# Mutations at the interface between an antibody Fv and a DUF551 protein

## The starting design

The starting design was an antibody Fv directed against a DUF551 domain-containing protein. All structures and effects described here came from computation, and none was measured experimentally.

Target sequence: MSGWIKVSGTEDVPIGEWLVIMANGKKGFCEVNKTRNGTIAVINGHFYFDLAPVIAYHALPTYEEEINNG

Starting design: VH: QVQLVQSGAEVKKPGSSVKVSCRASGGSIDDYLISWVRQAPGQGLEWMGGIIPGVDYIHYAQKFQGRVTITADASTSTAYMELSSLRSEDTAVYYCARYESDFDPETLEPLEQKDYWGQGTLVTVSS VL: AIRMTQSPSSVSASVGDRVTITCRASQSIDDELAWYQQKPGKAPKLLIYSASSLQSGVPSRFSGSGSGTDFTLTISSLQPEDFATYYCQQDYSNPFTFGPGTKVDIK

The predicted pose of the binder on its target:
Amino acid sequence: MSGWIKVSGTEDVPIGEWLVIMANGKKGFCEVNKTRNGTIAVINGHFYFDLAPVIAYHALPTYEEEINNG
Amino acid sequence: QVQLVQSGAEVKKPGSSVKVSCRASGGSIDDYLISWVRQAPGQGLEWMGGIIPGVDYIHYAQKFQGRVTITADASTSTAYMELSSLRSEDTAVYYCARYESDFDPETLEPLEQKDYWGQGTLVTVSS
Amino acid sequence: AIRMTQSPSSVSASVGDRVTITCRASQSIDDELAWYQQKPGKAPKLLIYSASSLQSGVPSRFSGSGSGTDFTLTISSLQPEDFATYYCQQDYSNPFTFGPGTKVDIK
Repeated sequence: MSGWIKVSGTEDVPIGEWLVIMANGKKGFCEVNKTRNGTIAVINGHFYFDLAPVIAYHALPTYEEEINNG
Repeated sequence: QVQLVQSGAEVKKPGSSVKVSCRASGGSIDDYLISWVRQAPGQGLEWMGGIIPGVDYIHYAQKFQGRVTITADASTSTAYMELSSLRSEDTAVYYCARYESDFDPETLEPLEQKDYWGQGTLVTVSS
Repeated sequence: AIRMTQSPSSVSASVGDRVTITCRASQSIDDELAWYQQKPGKAPKLLIYSASSLQSGVPSRFSGSGSGTDFTLTISSLQPEDFATYYCQQDYSNPFTFGPGTKVDIK
């Protein structure tokens, strides 16, 4: 599993935009933000507290990488 | 296209164990949820547990906790489900299923969800 | 675990009828619900994911609706090949439980 970083705690995932894999096997684009009440994630338009469904994250692929590999 | 091929039917005695295999052709299983679902004769579908091999993520339904072990071998693209301390009520067809829910890296939009199911493995528990 | 119920448990209908099957979750699952069709002796087949998204290759007479706890699968004009059992499944949280199924028989 190249490039995936397993979630071990909510503070371990940086603020930003990530590719994630969730406990139900879905992959998605995730925006991670930190608030005074905890970490939130927005995945496919849904809000999640404390990264609850996310089991691993990965850097987003770049457009140039997709062209060269495609 | 992905195909899931399961091991053959088994007849078991109460108290024994069974291990069912599920081999995927056409690609790696590492980044996908592989679920095990059973169906007793004339009954509904029952989710038993699942594994995402590449991130070492495993979850079991509480009903089977302590009796079920789900594993995977990435080198052979094969998942396994072992159920121990078998009883007559464990007589069922056991399915493996692979769920695909990827996204388009250019648009960052989710792609169509797809499912792949094995042909099922009948396990009969009788004395 | 999230409990899923379905209604009715069975229905007998004629070709051309509208058939409506409901699924209820014991807590909110947002739109994280799938519908499956299963014919005798076969593995289940995905029809609808995310409550209302129709999988490609599934006839447009099938539709899904709902969010939260109450969900509906509708077959707008029943065809002979729609004789099957239909299951809902939530994929909101582990364990990913199925409903008990609804058997649709053609009169």

Numbering runs sequentially along each chain and follows no antibody scheme. Binder residues are marked VH or VL, and unmarked residues belong to the target.

The Fv sat over the target segment from Ala23 to Lys27. VH Leu33 and VL Phe96 lay against Asn24, VL Glu32 and VL Asp91 formed salt bridges with Lys26, and VH Asp102 paired with Lys27. On one side, CDR-H2 covered Trp4, Ile55 and Ala56, with VH Asp56 reaching Lys6. The long CDR-H3 extended across Leu19, Phe29 and Pro61, while CDR-L1 met His46.

## The Ala23–Lys27 segment and its surroundings

Design 1 combined VH p.Leu33Val + VH p.Ser101Met + VL p.Asp31Tyr. VH Leu33 had rested on Asn24, VH Ser101 had touched Lys26 and shared a backbone hydrogen bond with Lys27, and VL Asp31 had grazed His46. Predicted binding was greatly reduced, and the starting design remained the current lead. The complex could not be modelled reliably. Methionine may have crowded the close backbone pairing, but the three mutations could not be separated.

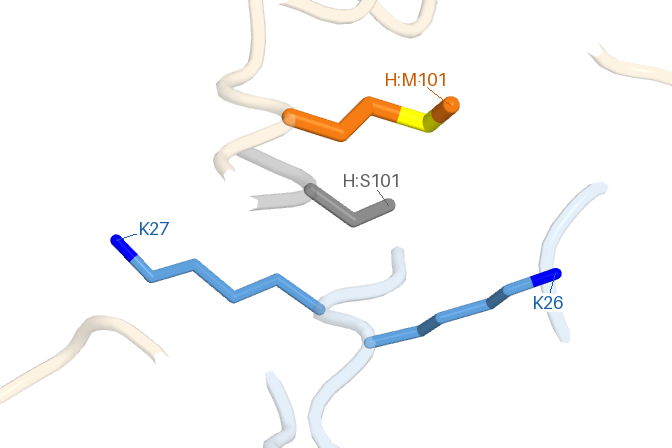
VH p.Ser101Met beside Lys26 and Lys27; in close-ups, the old side chain is gray, the new one orange and target residues blue. Each close-up shows one of several predicted models, with close polar atoms joined by dashes; the text follows the consensus of the predictions, so the two can differ.

In design 2, VL p.Glu32Asp shortened an acid that paired with Lys26. Predicted affinity was essentially unchanged, and the mutation was not retained. Aspartate kept the salt bridge, probably because the flexible lysine could adjust to either length.

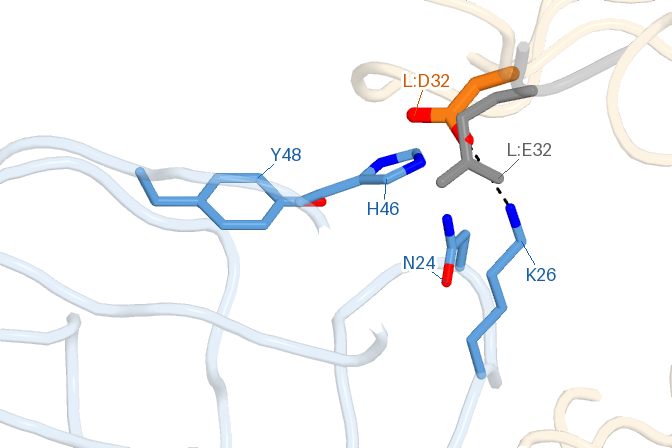
VL p.Glu32Asp with Asn24, Lys26, His46 and Tyr48.

Design 3 altered CDR-H2 with VH p.Ile52Leu + VH p.Gly54Arg + VH p.Tyr57Leu. VH Ile52 had loosely bordered Ile21 through Ala23, Gly25 and Ile55; VH Gly54 had brushed Met1; and VH Tyr57 had lain on Ala23 and Ile55. This design ranked far lower and was discarded. No dependable binding mode emerged. Replacing glycine with a bulky cation could have distorted the loop, although losing the aromatic ring may also have mattered.

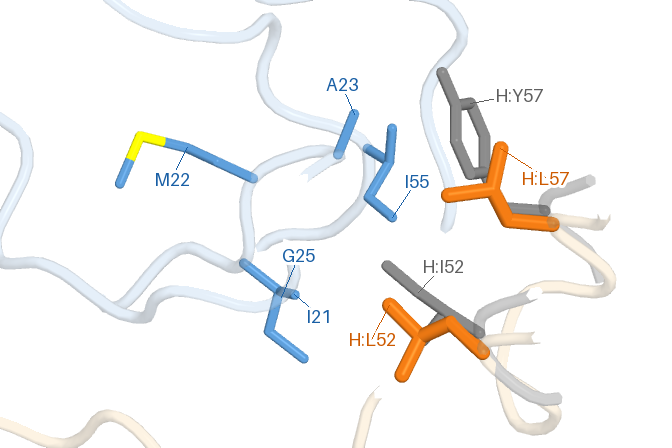
VH p.Ile52Leu + VH p.Tyr57Leu near Ile21, Met22, Ala23, Gly25 and Ile55.

## The VH loops and the target's nonpolar surfaces

Design 4 introduced VH p.Leu108Arg where leucine had packed against Phe29. Predicted binding stayed about the same, so the current lead was kept. Arginine preserved the Phe29 contact and added a salt bridge to Glu17. The cost of stripping water from both charges may have offset the new pairing.

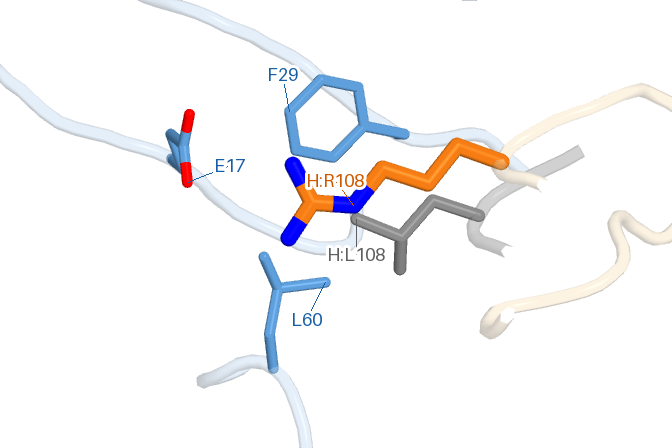
VH p.Leu108Arg with Glu17, Phe29 and Leu60.

VH p.Tyr57Phe, in design 5, removed the hydroxyl from the ring covering Ala23 and Ile55. The result was expected to be a weaker binder and was set aside. Phenylalanine touched the same residues. Elsewhere, VH Phe103 gained contact with Lys27, while VH Val55 lost Lys6 and VH Pro105 lost Pro61. This suggested a small shift in pose, but the local contacts did not explain the preference for tyrosine.

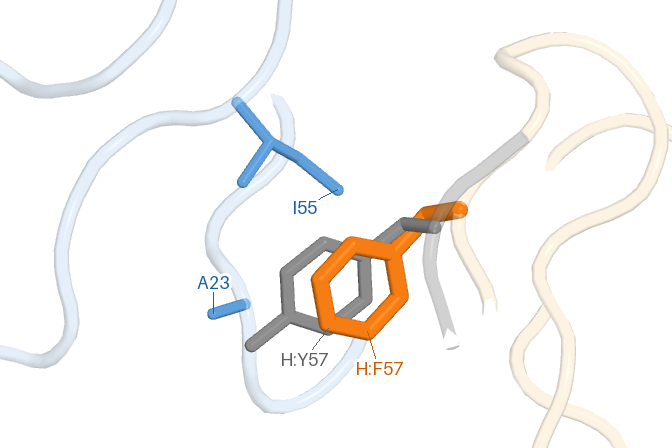
VH p.Tyr57Phe against Ala23 and Ile55.

Design 6 carried VH p.Phe103Val, replacing a ring that had rested on Leu19. Predicted affinity increased, and this design became the current lead. Valine kept Leu19 and also met Lys27 and Gly28, while VH Leu108 gained contact with Leu60. The compact, branched side chain probably let CDR-H3 settle closer to the target strand.

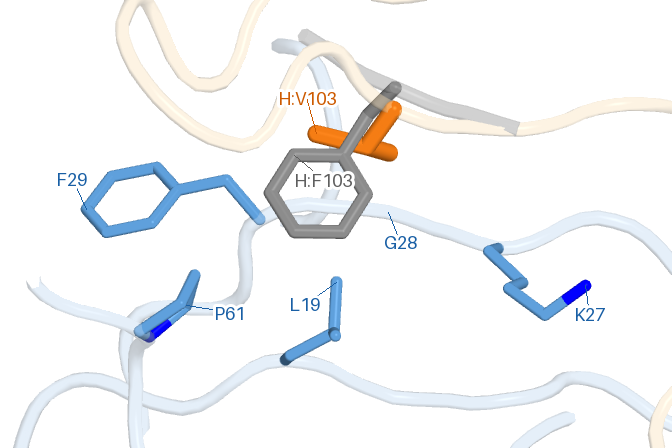
VH p.Phe103Val among Leu19, Lys27, Gly28, Phe29 and Pro61.

In design 7, VH p.Val55Met lengthened a residue that touched Trp4, Lys6, Ile55 and Ala56. The design ranked level with the current lead and was not adopted. Methionine retained Trp4 and Ile55 but exchanged the other contacts for Ile21, apparently trading one nonpolar fit for an equivalent one.

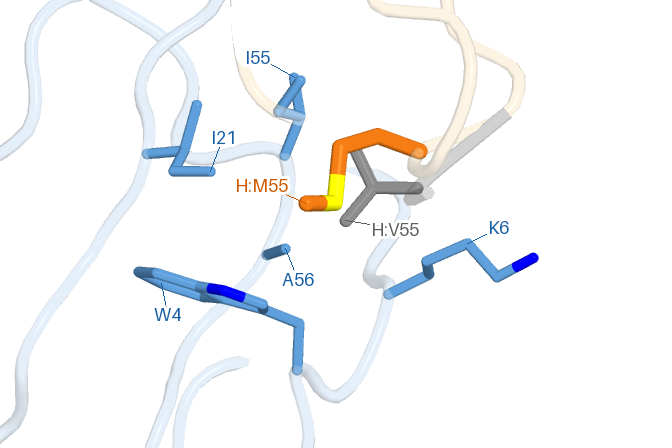
VH p.Val55Met with Trp4, Lys6, Ile21, Ile55 and Ala56.

Design 8 used VH p.Ile52Val to trim a side chain that now lay against Ile55. Predicted binding was effectively unchanged, and isoleucine stayed. Valine still reached Ile55, and a nearby contact with Gly25 passed from VH Tyr99 to VH Leu33. The extra methyl group seemed to contribute little.

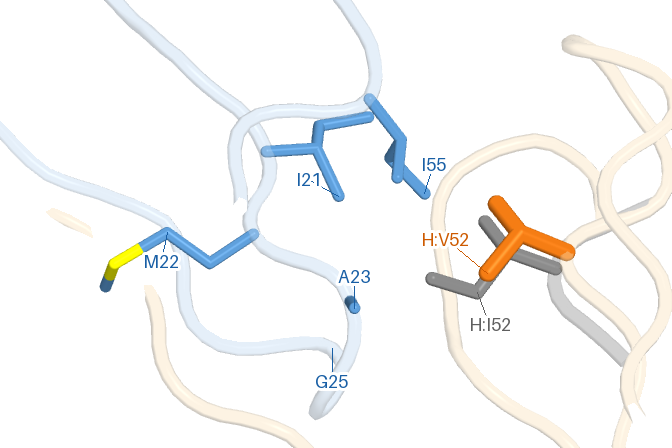
VH p.Ile52Val near Ile21, Met22, Ala23, Gly25 and Ile55.

Design 9 joined VH p.Leu33Pro + VH p.Leu108His + VL p.Asp91Ile. VH Leu33 had contacted Asn24, and VH Leu108 had covered Phe29, Leu60 and Pro61. VL Asp91 had made a backbone hydrogen bond to Asn24 and a salt bridge to Lys26. Predicted affinity decreased sharply, leaving the current lead in place. The model gave no trustworthy placement of the Fv. Removal of an acid beside Lys26 and backbone strain from proline were both plausible causes, neither tested alone.

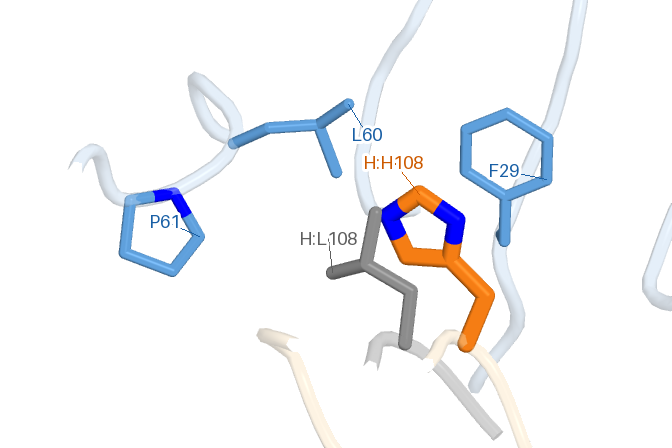
VH p.Leu108His beside Phe29, Leu60 and Pro61.

Design 10 comprised VH p.Leu33Phe + VH p.Ile52Arg + VH p.Leu108Lys. The original residues had touched Asn24, Ile55 and the Phe29–Leu60–Pro61 patch, respectively. It was expected to be a much weaker binder and was dropped. Its pose was too uncertain for contacts to be assigned. Since VH position 108 had tolerated arginine, added bulk at the other two sites, including a charge facing Ile55, seemed the likelier problem.

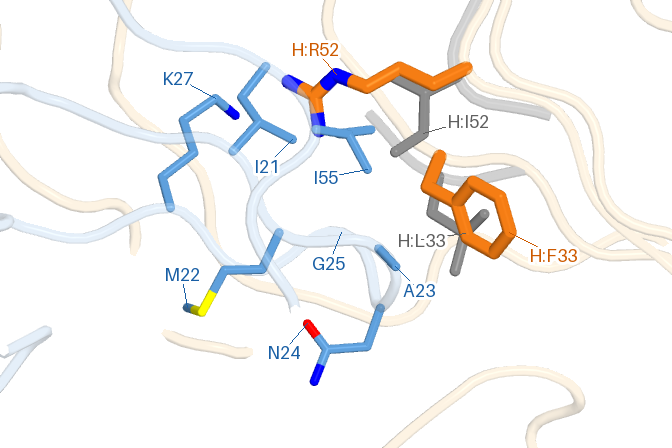
VH p.Ile52Arg + VH p.Leu33Phe, laid onto the earlier design's pose, with Ile21 through Gly25, Lys27 and Ile55.

## The target's lysines and the Phe49–Leu51 region

In design 11, VH p.Asp56Gln neutralized the salt-bridge partner of Lys6. Predicted binding held roughly steady, and the mutation was not carried forward. A hydrogen bond to Lys6 involving the backbone replaced the ion pair, suggesting that charge was dispensable at this edge.

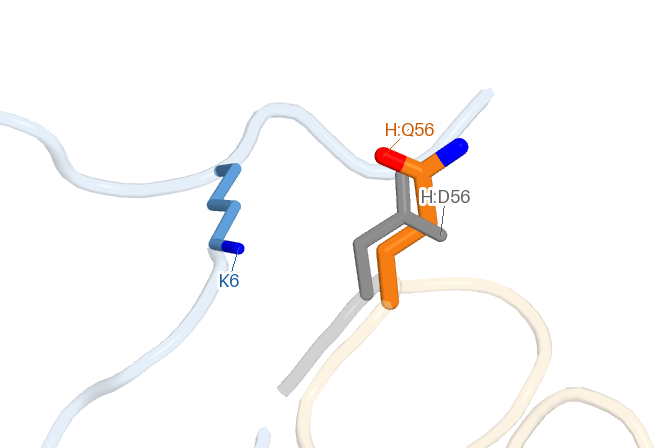
VH p.Asp56Gln next to Lys6.

Design 12 placed VL p.Tyr92Lys in CDR-L3, where tyrosine had made no persistent target contact. It ranked higher and took over as the current lead. Lysine lay against Asp50 and Leu51, and VL Asp30 also came into contact with Asp50, bringing like charges together. The lysine's long chain probably extended the interface, and its positive charge may have eased the approach of the acids, although no salt bridge was seen.

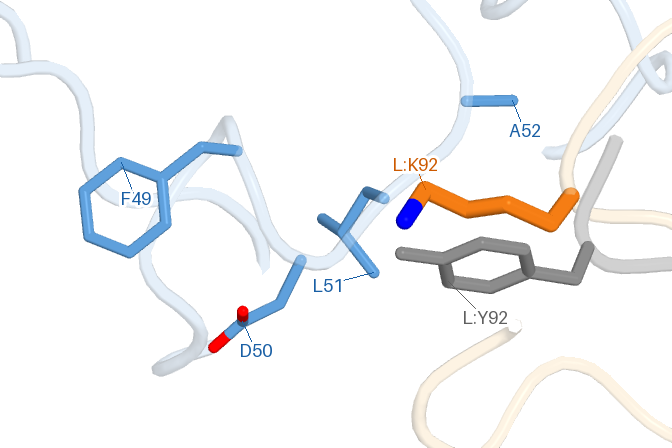
VL p.Tyr92Lys with Phe49, Asp50, Leu51 and Ala52.

Design 13 contained VH p.Asp31Glu + VH p.Val55Arg + VH p.Asp102Gln. VH Asp31 had contacted Lys27 and made a backbone hydrogen bond to it, VH Val55 had sat on Trp4 and Ala56, and VH Asp102 had paired with Lys27. Predicted binding fell steeply, and none of the mutations was kept. No reliable complex was obtained. Arginine on a nonpolar patch near Lys6, loss of the acid facing Lys27, or both could have been responsible.

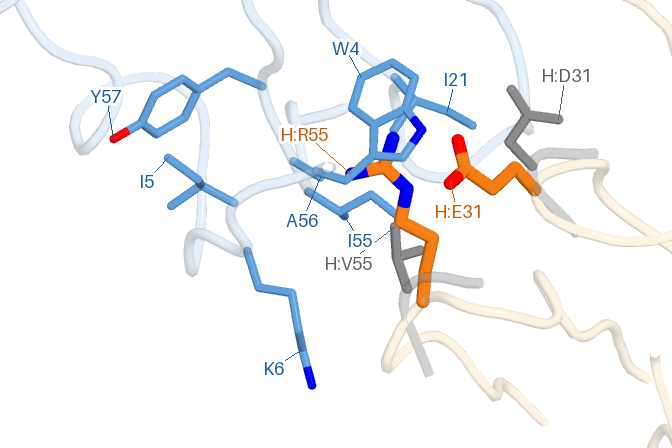
VH p.Val55Arg + VH p.Asp31Glu, laid onto the earlier design's pose, with Trp4, Ile5, Lys6, Ile21, Ile55, Ala56 and Tyr57.

Design 14 lengthened the salt-bridge partner of Lys27 through VH p.Asp102Glu. Predicted affinity decreased, so aspartate was retained. Glutamate kept the bridge and packed against the lysine, but VH Asp31 lost its backbone hydrogen bond to Lys27. In this background, the longer acid may have disturbed the neighbouring interaction.

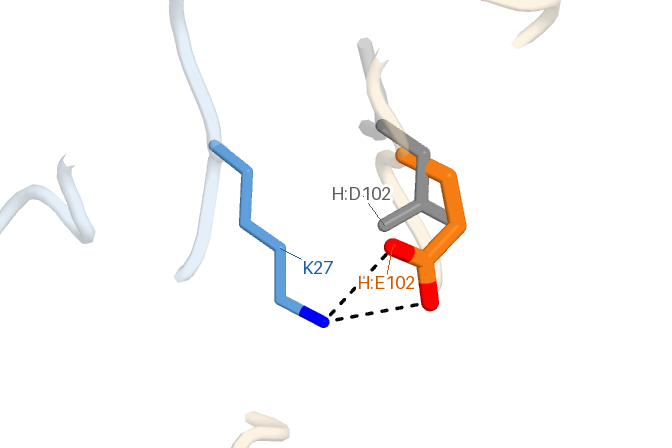
VH p.Asp102Glu beside Lys27.

In design 15, VL p.Ser50Pro replaced a CDR-L2 serine at the fringe of Lys26. The design ranked lower and was not pursued. Proline made no lasting target contact. VL Tyr49 and VL Glu32 gained hydrogen bonds to Lys26 and Asn24, respectively, and VH Leu108 met Pro61. However, VH Val103 lost Lys27 and VL Asp30 left Asp50. The rigid residue may have shifted the Fv, though these mixed changes gave no clear explanation.

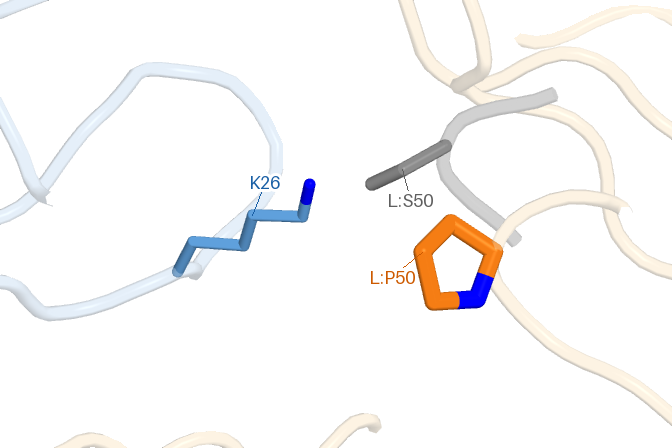
VL p.Ser50Pro near Lys26.

## CDR-L1 and CDR-H3

Design 16 brought together VH p.Gln113Glu + VL p.Asp30Ser + VL p.Glu32Gln. VH Gln113 had only skimmed Lys26, VL Asp30 had pressed against the like-charged Asp50, and VL Glu32 had formed a salt bridge with Lys26. Predicted binding improved, and all three mutations passed into the current lead.

VH Glu113 now packed and paired with Lys26, while VL Gln32 hydrogen-bonded to that lysine and touched Leu51. VL Ser30 bonded to the backbone of Asp50. Further hydrogen bonds linked VL Asp31 to His46 and VL Lys92 to the Phe49 backbone. Moving a negative charge from CDR-L1 to CDR-H3 and removing another probably relieved repulsion near Asp50 while keeping Lys26 satisfied, but no single mutation could be credited.

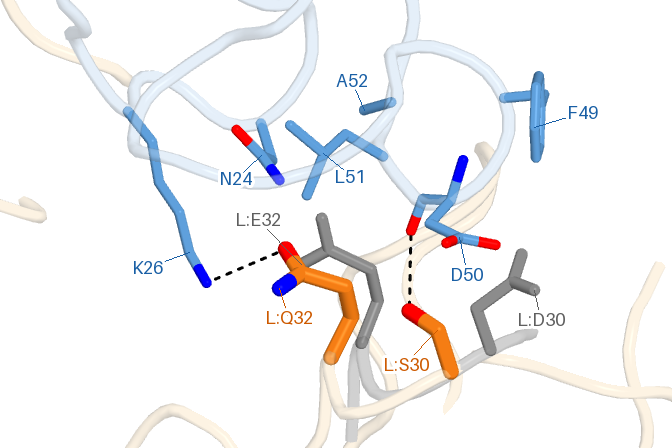
VL p.Glu32Gln + VL p.Asp30Ser with Asn24, Lys26, Phe49, Asp50, Leu51 and Ala52.

Design 17 applied VH p.Asp102Glu to this background, where aspartate still paired with Lys27. Predicted affinity was about the same, and the current lead stood. The salt bridge persisted, VH Ser101 exchanged its backbone-to-backbone bond for another hydrogen bond to the Lys27 backbone, and VH Asp31 kept its bond. The cost seen in design 14 therefore appeared to depend on context.

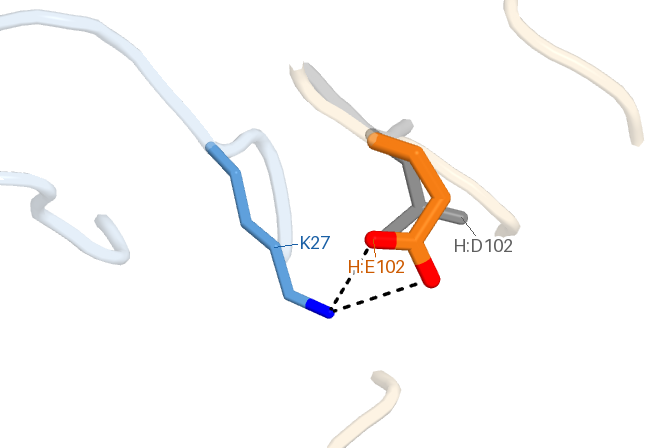
VH p.Asp102Glu with Lys27.

Design 18 carried VH p.Pro105Glu + VH p.Leu108Gly + VL p.Ser30Asp. VH Pro105 had rested on Pro61, VH Leu108 had covered Phe29 and Leu60, and VL Ser30 had bonded to the Asp50 backbone. The combination was expected to be a weaker binder and was rejected. VH Glu105 only grazed Pro61 and Glu66, VH Gly108 scarcely reached Phe29 and Asn44, and VH Val103 lost Leu19 and Lys27. VL Asp30 again faced the charge of Asp50. Looser CDR-H3 packing and renewed repulsion may both have contributed.

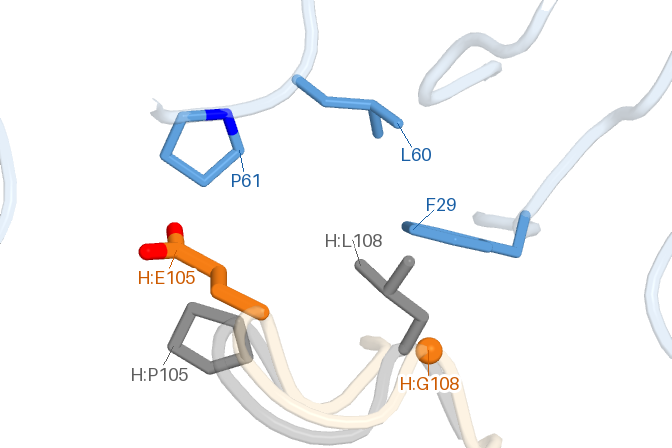
VH p.Pro105Glu + VH p.Leu108Gly near Phe29, Leu60 and Pro61.

## The resulting interface and the target's preferences

Design 16 was the best overall. It carried VH p.Phe103Val + VH p.Gln113Glu + VL p.Asp30Ser + VL p.Glu32Gln + VL p.Tyr92Lys, ranked far higher than the starting design and had a confidently predicted interface.

Final design: VH: QVQLVQSGAEVKKPGSSVKVSCRASGGSIDDYLISWVRQAPGQGLEWMGGIIPGVDYIHYAQKFQGRVTITADASTSTAYMELSSLRSEDTAVYYCARYESDVDPETLEPLEEKDYWGQGTLVTVSS VL: AIRMTQSPSSVSASVGDRVTITCRASQSISDQLAWYQQKPGKAPKLLIYSASSLQSGVPSRFSGSGSGTDFTLTISSLQPEDFATYYCQQDKSNPFTFGPGTKVDIK

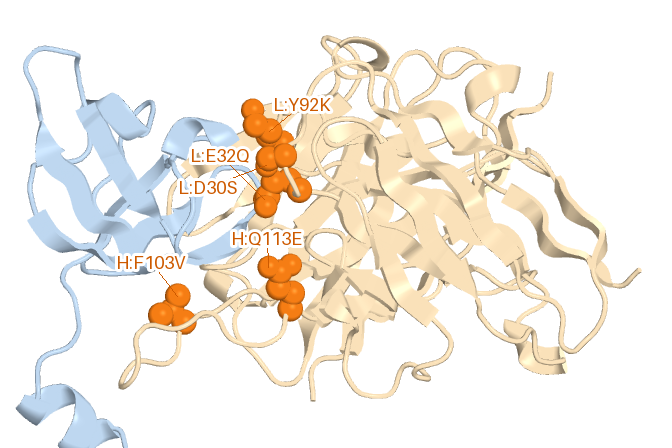
The whole final complex, with the target in pale blue, the binder in pale orange and side chains differing from the start as orange spheres.

At the centre, the predictions favored acids and hydrogen-bonding groups around the target's lysines. Lys26 was held by VH Glu113, VL Asp91 and VL Gln32. Lys27 was held by VH Asp102, where glutamate was at best equivalent, and by backbone bonds with VH Asp31 and VH Ser101. VH Leu33 and VL Phe96 covered the adjacent Asn24.

On the nonpolar surfaces, the predictions favored compact valine over phenylalanine at VH 103 and tyrosine over phenylalanine at VH 57. Aliphatic residues suited VH 52 and VH 55, with some freedom in size, while leucine or arginine at VH 108 could cover Phe29. Along Phe49–Leu51, the preferred arrangement was lysine at VL 92 with neutral polar residues at VL 30 and VL 32.

The predictions argued against proline at VL 50 and, less directly, against an acid facing Asp50 or the removal of CDR-H3 packing on Phe29 and Pro61. They also discouraged arginine at VH 52, 54 or 55 and replacement of VH Leu33, although those changes appeared only in combinations. An added salt bridge at the rim, as with Glu17, brought no predicted gain by itself.